The target is an S1 motif domain-containing protein from Spiroplasma.

Target sequence: MLNKGQIINAKVTSIVNYGVFSEVYTEDGELIAKGLIHISELSDFFVRDINSFFAIGDVIEVQVLEFDAPKKQVKLSYKALHPELLKGSENKIQETGDGFSRLEDSIDDSINNN

Starting minibinder sequence: SYEAMELKKYVELLKGAEPKSVEEADLTLSALDRIENELTGLMRNGGRYDRALAYKLMPQAQDIIKRIKAKIKELEQ

Structure prediction before any mutation:
């Protein structure tokens, strides 16, 4: 049983240009579900080559967006666990740089890394 | 808008989809269903440019869906 928002490990089984097919197992090794991590759930930014992110056989940490129990299919997100791959969550506030209760050190490190 | 341009990208990528099994094809159809729902949203609530783009993309997405459903039907028989 998989719940929306749950953080799980998924094993990459196939990589195509529109996403990553994967399998989810119990601790006992029983297959729970199969899923596609759509390219839109890998990053909010441009993804030129999905193979630069993952390889077949990789076990990656993902968040459950939706589980279809009758079909044993799951919708997964990689970017949900990686804030650097998300646009707009605090975009305008950080760009203006004059928010209340904001730490300058974290903003400076982020800007300088680019 | 970002949403419209991302949907255009996804439709273009999915034109070349060649799923290798019924399971991959079903999952690919689920992704296309999400794209259809988002395109419908742009048709209802988008600005002039986004609506025009969504109207252009919708038949392309539907053609892909039809092709993948036909592939599933062949594989199941």
């Amino acid at each position: 049983m998989l719940n929306k928002g749950q953080i799980i490990n998924a094993k990459v089984t196939s990589i195509v240009n529109y996403g990553v097919f994967s399998e989810v197992y119990t601790e006992d090794g029983e297959l729970i579900a199969k899923g596609l991590i759509h390219i839109s759930e890998l990053s909010d930014f441009f993804v030129r080559d999905i193979n630069s992110f993952f390889a077949i056989g990789d076990v990656i940490e993902v968040q459950v967006l939706e589980f279809d129990a009758p079909k044993k299919q799951v919708k997964l997100s990689y970017k949900a666990l990686h804030p650097e791959l998300l646009k707009g969550s605090e975009n305008k506030i950080q760009e203006t740089g004059d928010g209340f209760s904001r730490l300058e050190d974290s903003i400076d490190d982020s800007i300088n890394n680019n | 808008s970002y949403e419209a341009m991302e949907l255009k990208k996804y439709v273009e990528l999915l034109k070349g989809a060649e799923p290798k099994s019924v399971e991959e094809a079903d999952l690919t159809l689920s992704a296309l269903d999400r794209i259809e729902n988002e395109l419908t949203g742009l048709m209802r609530n988008g600005g002039r440019y986004d609506r025009a783009l969504a109207y252009k993309l919708m038949p392309q997405a539907q053609d892909i869906i039809k092709r993948i459903k036909a592939k599933i039907k062949e594989l199941e028989q």

All structures and effects on binding described here are computed by a model rather than measured.

The first candidate carries K9→Y in helix 1 of the binder, where the lysine only grazes target F46. Predicted binding is greatly improved, and this variant becomes the parent sequence. The tyrosine packs against F46, while binder L13 gains contact with target Y18 and binder R34 with target E41, already its salt-bridge partner. An aromatic ring probably covers the phenylalanine better than a flexible, charged chain can.

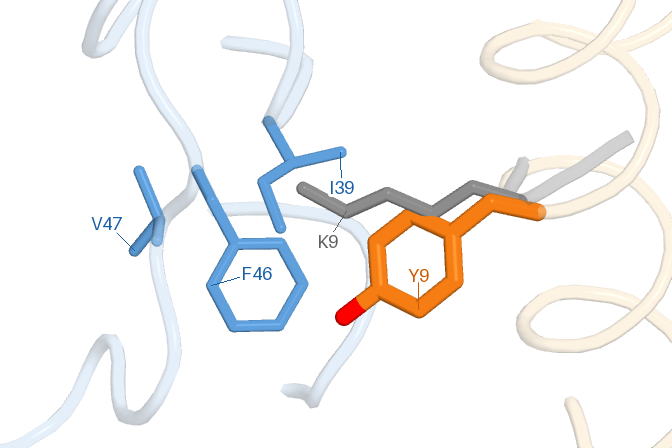
K9→Y beside target I39, F46 and V47, with the old side chain in gray, the new one in orange and target residues in blue. In every panel, a dashed line is a polar contact in that particular model; some don't hold up in repeat predictions, and the text doesn't count them.

The replacement L13→T alters a helix 1 leucine that lies against target N17, Y18 and I39. The candidate scores below the parent sequence and is set aside. Threonine scarcely reaches N17 and Y18 and loses I39, suggesting that it is too short for this site. A new hydrogen bond from binder E24 to target S14 does not compensate.

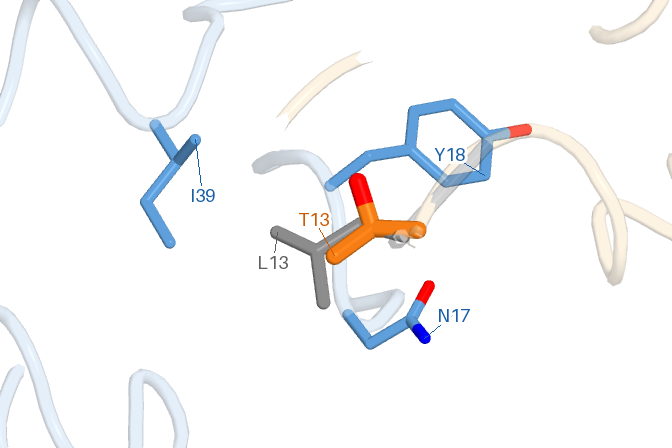
L13→T with target N17, Y18 and I39.

In helix 2, D26→Y is combined with L27→E. The aspartate only brushes target Q73, whereas the leucine rests on target F21, K34, G35 and Q73. This pair is far inferior by the score, and the binder cannot be placed reliably. Putting a carboxylate against the F21 ring is plausibly costly, although the effects of the two replacements cannot be separated.

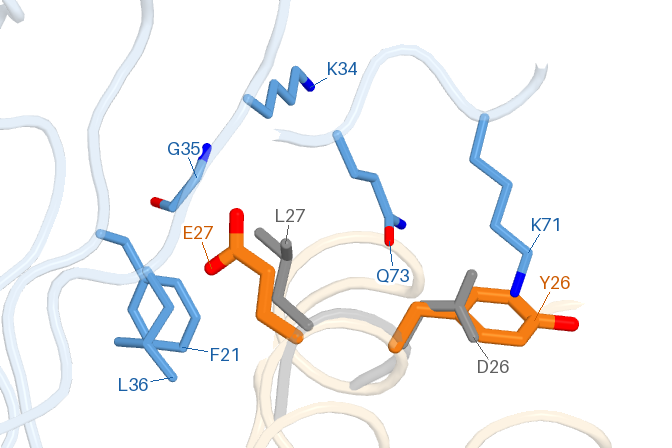
L27→E and D26→Y laid onto the parent pose, near target F21, K34, G35, L36, K71 and Q73.

Another candidate joins Y9→L to L27→R, exchanging both the ring on target F46 and the leucine beside target F21 and K34. It is expected to be a much weaker binder, and its position on the target is uncertain. Arginine would bring positive charge close to K34, and leucine may cover F46 less well; either could contribute.

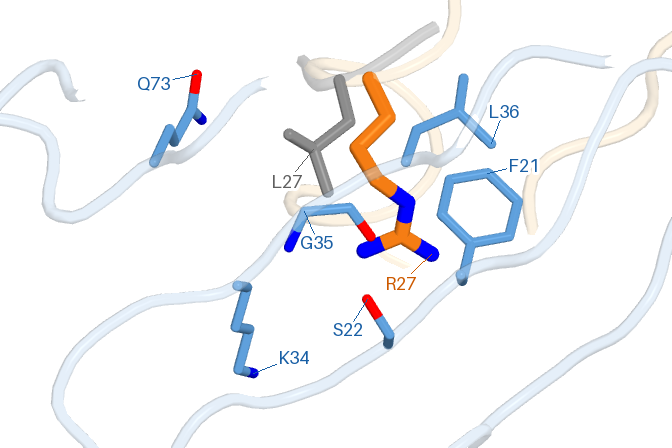
L27→R superimposed on the parent pose, with nearby target residues including F21, K34 and Q73.

The replacement Y10→E removes a helix 1 ring that spans target H38, I39 and S40. Predicted binding is reduced. The binder shifts, the glutamate retains only H38, and binder R34 loses both its packing and its salt bridge with target E41. The broad tyrosine side chain thus seems to help set the orientation of the binder as well as supplying local contact.

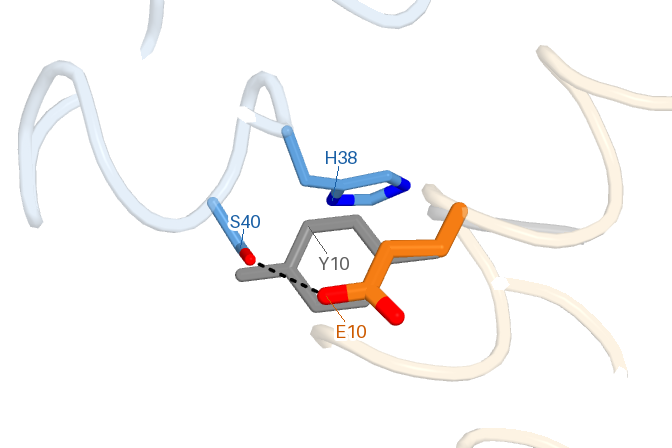
Y10→E near target H38 and S40, with the parent binder laid onto the new pose.

Y10→E is next paired with T28→I in helix 2, where the threonine packs against target Y18 and forms a hydrogen bond to it. The candidate scores far below the parent sequence. In a shifted pose, binder E10 hydrogen-bonds to target H38 and S40, but binder R34 again parts from target E41. Isoleucine touches target Y18 and F21 yet has no hydroxyl to keep the bond to Y18. Since Y10→E alone costs less, that missing bond may account for the additional loss.

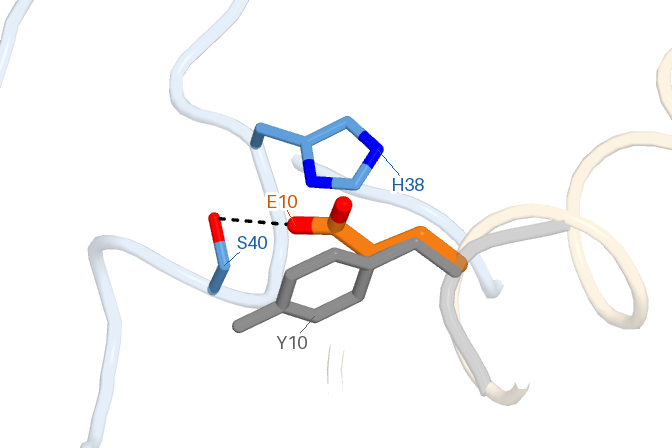
Y10→E in the double replacement, beside target H38 and S40, with the parent binder fitted onto the new pose.

A17→V changes a binder loop residue in contact with target Y18, and L27→N accompanies it at the patch around target F21 and G35. Together they are predicted to destabilize the complex severely, and no dependable binding geometry emerges. Asparagine is close to leucine in size but polar, which hints that size alone is insufficient at position 27, though the bulkier valine may share responsibility.

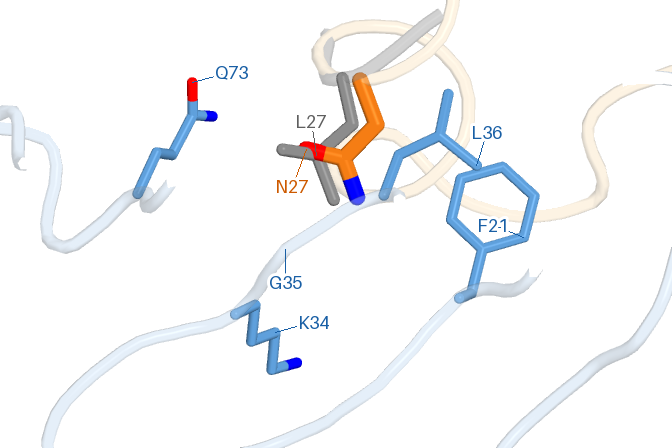
L27→N placed on the parent pose among target F21, K34, G35, L36 and Q73.

The single replacement L27→P puts proline where leucine meets target F21, K34, G35 and Q73. Predicted binding is sharply reduced, and the model does not settle on a pose. Proline lacks both the reach of leucine and a backbone amide hydrogen, so it may distort helix 2 while also giving up packing.

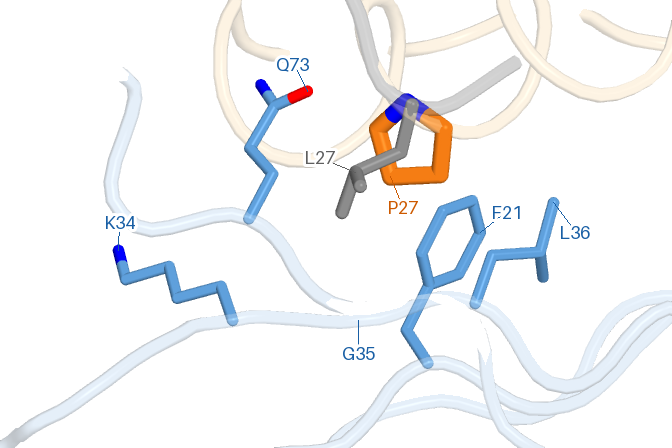
L27→P overlaid on the parent pose, with target F21, K34, G35, L36 and Q73.

Y10→S and D26→L together replace the ring lying across target H38, I39 and S40 and the aspartate at the edge of target Q73. The candidate is inferior by the score. Serine keeps only a glancing contact with H38, and leucine engages Q73 as little as aspartate does. Lost aromatic packing is the likelier cause, in agreement with Y10→E, although neither replacement is tested alone.

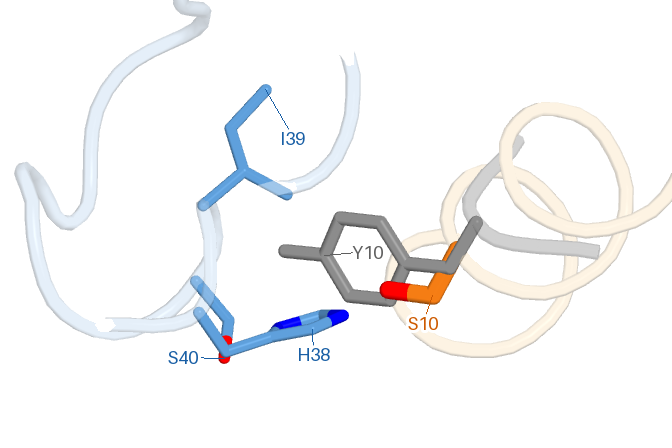
Y10→S with target H38, I39 and S40.

E24→D shortens by one methylene a helix 2 side chain that leans on target F21. The resulting candidate is expected to be a much weaker binder. Aspartate keeps the negative charge and still packs against F21, so the contacts do not explain this large effect.

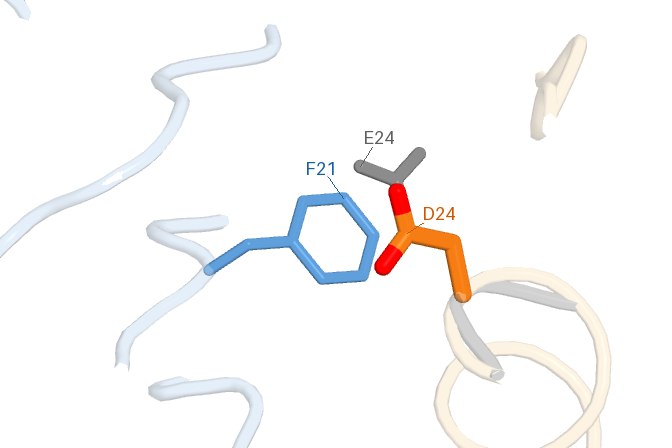
E24→D beside target F21, with the parent binder superimposed on the new pose.

A related candidate combines E24→D, next to target F21, with Y9→K, which returns the tyrosine on target F46 to the starting lysine. It scores far below the parent sequence. The aspartate stays on F21, but the lysine hardly reaches target F46 and V47. Binder R34 loses its salt bridge to target E41 and lies near the like charge of target K75. The earlier single replacements favor tyrosine at 9 and glutamate at 24, so both changes probably contribute.

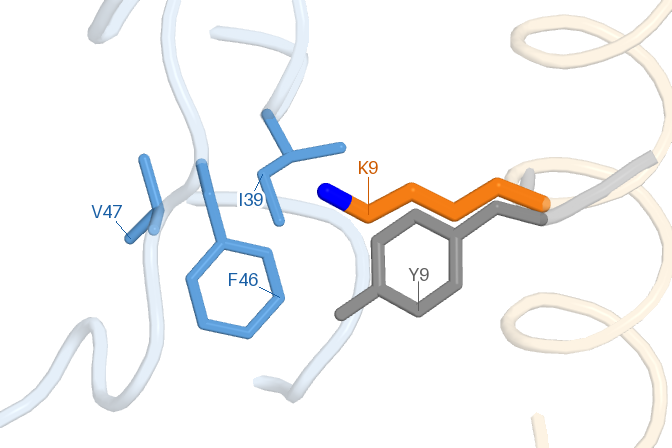
Y9→K with target I39, F46 and V47.

L27→A trims the leucine that contacts target F21, K34, G35 and Q73 to a methyl group. This is predicted to destabilize the complex greatly, leaving no trustworthy pose. Because alanine favors helices and adds no charge, the simplest inference is that the nonpolar bulk of leucine is itself needed. That reading also fits the glutamate, arginine, asparagine and proline candidates, none of which reproduces its branched hydrocarbon surface.

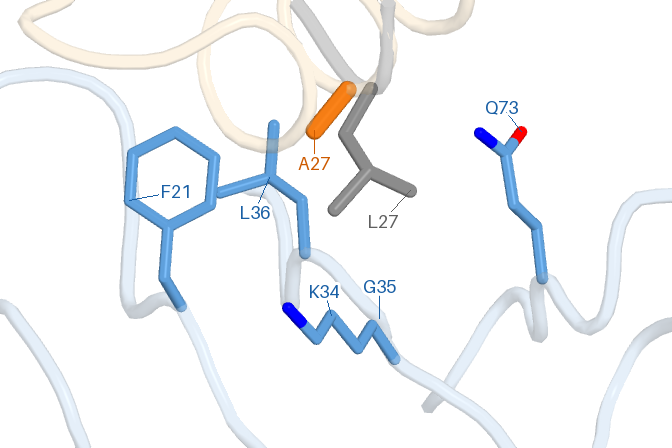
L27→A mapped onto the parent pose, facing target F21, K34, G35, L36 and Q73.

With L13→F, an aromatic ring takes the place of the leucine lying against target N17, Y18 and I39. The candidate is far inferior by the score, and its binding mode is unresolved. Phenylalanine is also hydrophobic, but it may be too large and rigid for the space. Taken with L13→T, this suggests a site that selects for shape.

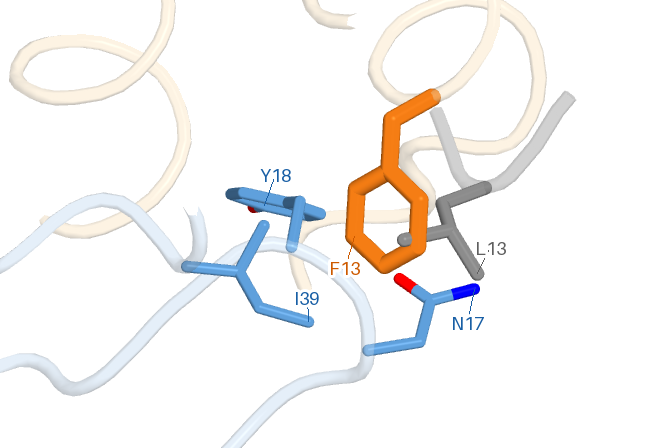
L13→F beside target N17, Y18 and I39.

L13→H alters the same contact with target N17, Y18 and I39, while E24→F replaces the glutamate on target F21. Predicted binding is greatly reduced, so the parent sequence still carries only K9→Y. No reliable complex is obtained from which to read new contacts. Histidine may fit poorly at 13, as phenylalanine appears to, but position 24 is also sensitive and the loss cannot be assigned to either.

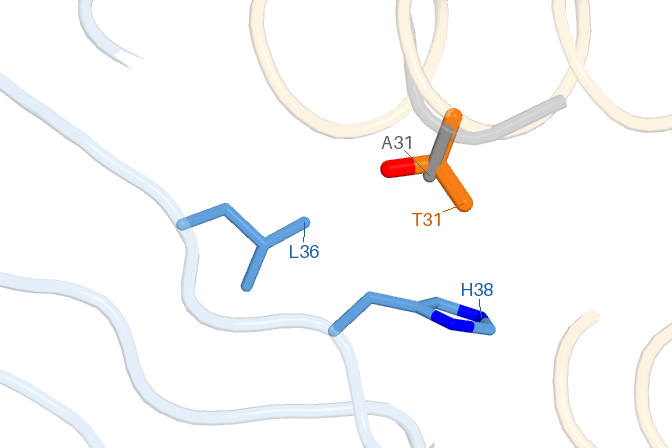
A31→T with target L36 and H38.



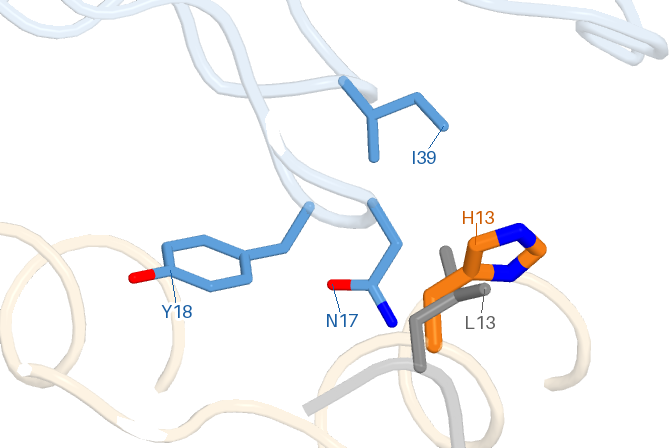

L13→H near target N17, Y18 and I39.Just before that pair in the series, and from the same parent sequence, comes A31→T, which enlarges a helix 2 alanine in marginal contact with target L36 and H38. This candidate scores below the parent sequence and is not retained. Threonine packs against H38, so lost contact is not the explanation. Its branched, polar side chain may crowd the interface or suit the helix less well.

The next candidate carries E6→K in helix 1 and E23→D in helix 2. Binder E6 lies just within reach of target D44, and binder E23 rests against target K34. Predicted binding is improved, and both replacements enter the parent sequence. The new lysine hydrogen-bonds to the backbone of D44 and packs against target F46, while the aspartate adds a salt bridge to K34. Binder Y2 also gains packing on target F45, and binder Y2 and Y9 form hydrogen bonds to the target backbone at F46 and V47, respectively. Removing a negative charge near D44 may let helix 1 settle closer, and the shorter acid may align better with K34, but their separate contributions are unknown.

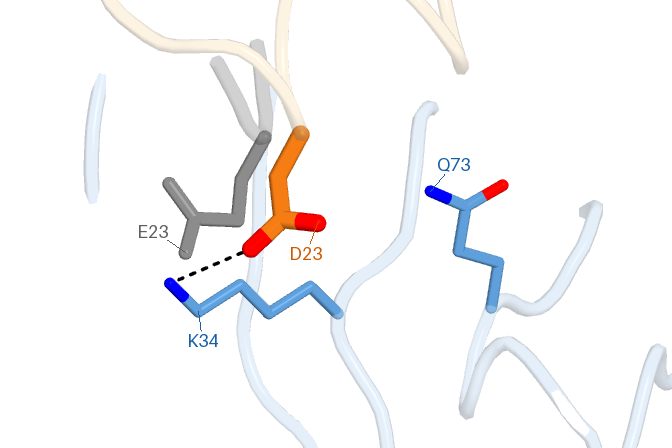
E23→D with target K34 and Q73.

On this background, L14→M replaces a helix 1 leucine that contacts target Y18. The candidate is superior by the score and is kept. Methionine maintains the contact with Y18 and extends to target H38, probably because its longer, unbranched chain can adapt to both rings.

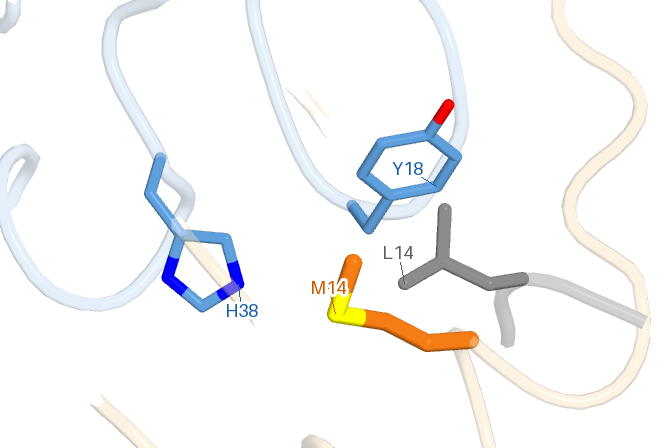
L14→M with target Y18 and H38.

The best design overall combines E6→K, K9→Y, L14→M and E23→D. Its interface is modelled with confidence, and it is expected to be a much stronger binder than the starting design.

Final sequence: SYEAMKLKYYVELMKGAEPKSVDEADLTLSALDRIENELTGLMRNGGRYDRALAYKLMPQAQDIIKRIKAKIKELEQ

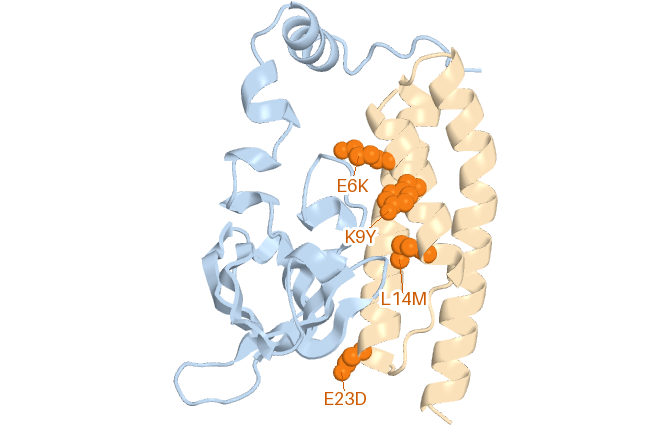
The whole final complex, with the target in pale blue, the binder in pale orange and side chains that differ from the start as orange spheres.

Against this target, the predictions favor closely fitted nonpolar and aromatic side chains, supported by polar contacts. On binder helix 1, they favor tyrosine at 9 against target F46, tyrosine at 10 across target H38, I39 and S40, leucine at 13 against target N17 and I39, and methionine at 14 reaching target Y18 and H38. On helix 2, they favor leucine at 27 on the surface around target F21 and G35, glutamate at 24, a small alanine at 31 and, less directly, threonine at 28 for its hydrogen bond to target Y18. Lysine at 6 and aspartate at 23 are favored as a pair, facing target D44 and K34, and the final model also has salt bridges from binder E3, D26 and R34 to target K87, K71 and E41, respectively. The predictions disfavor shrinking position 27 or making it polar, placing a ring or a short polar residue at 13, removing the rings at 9 and 10, and shortening the acid at 24.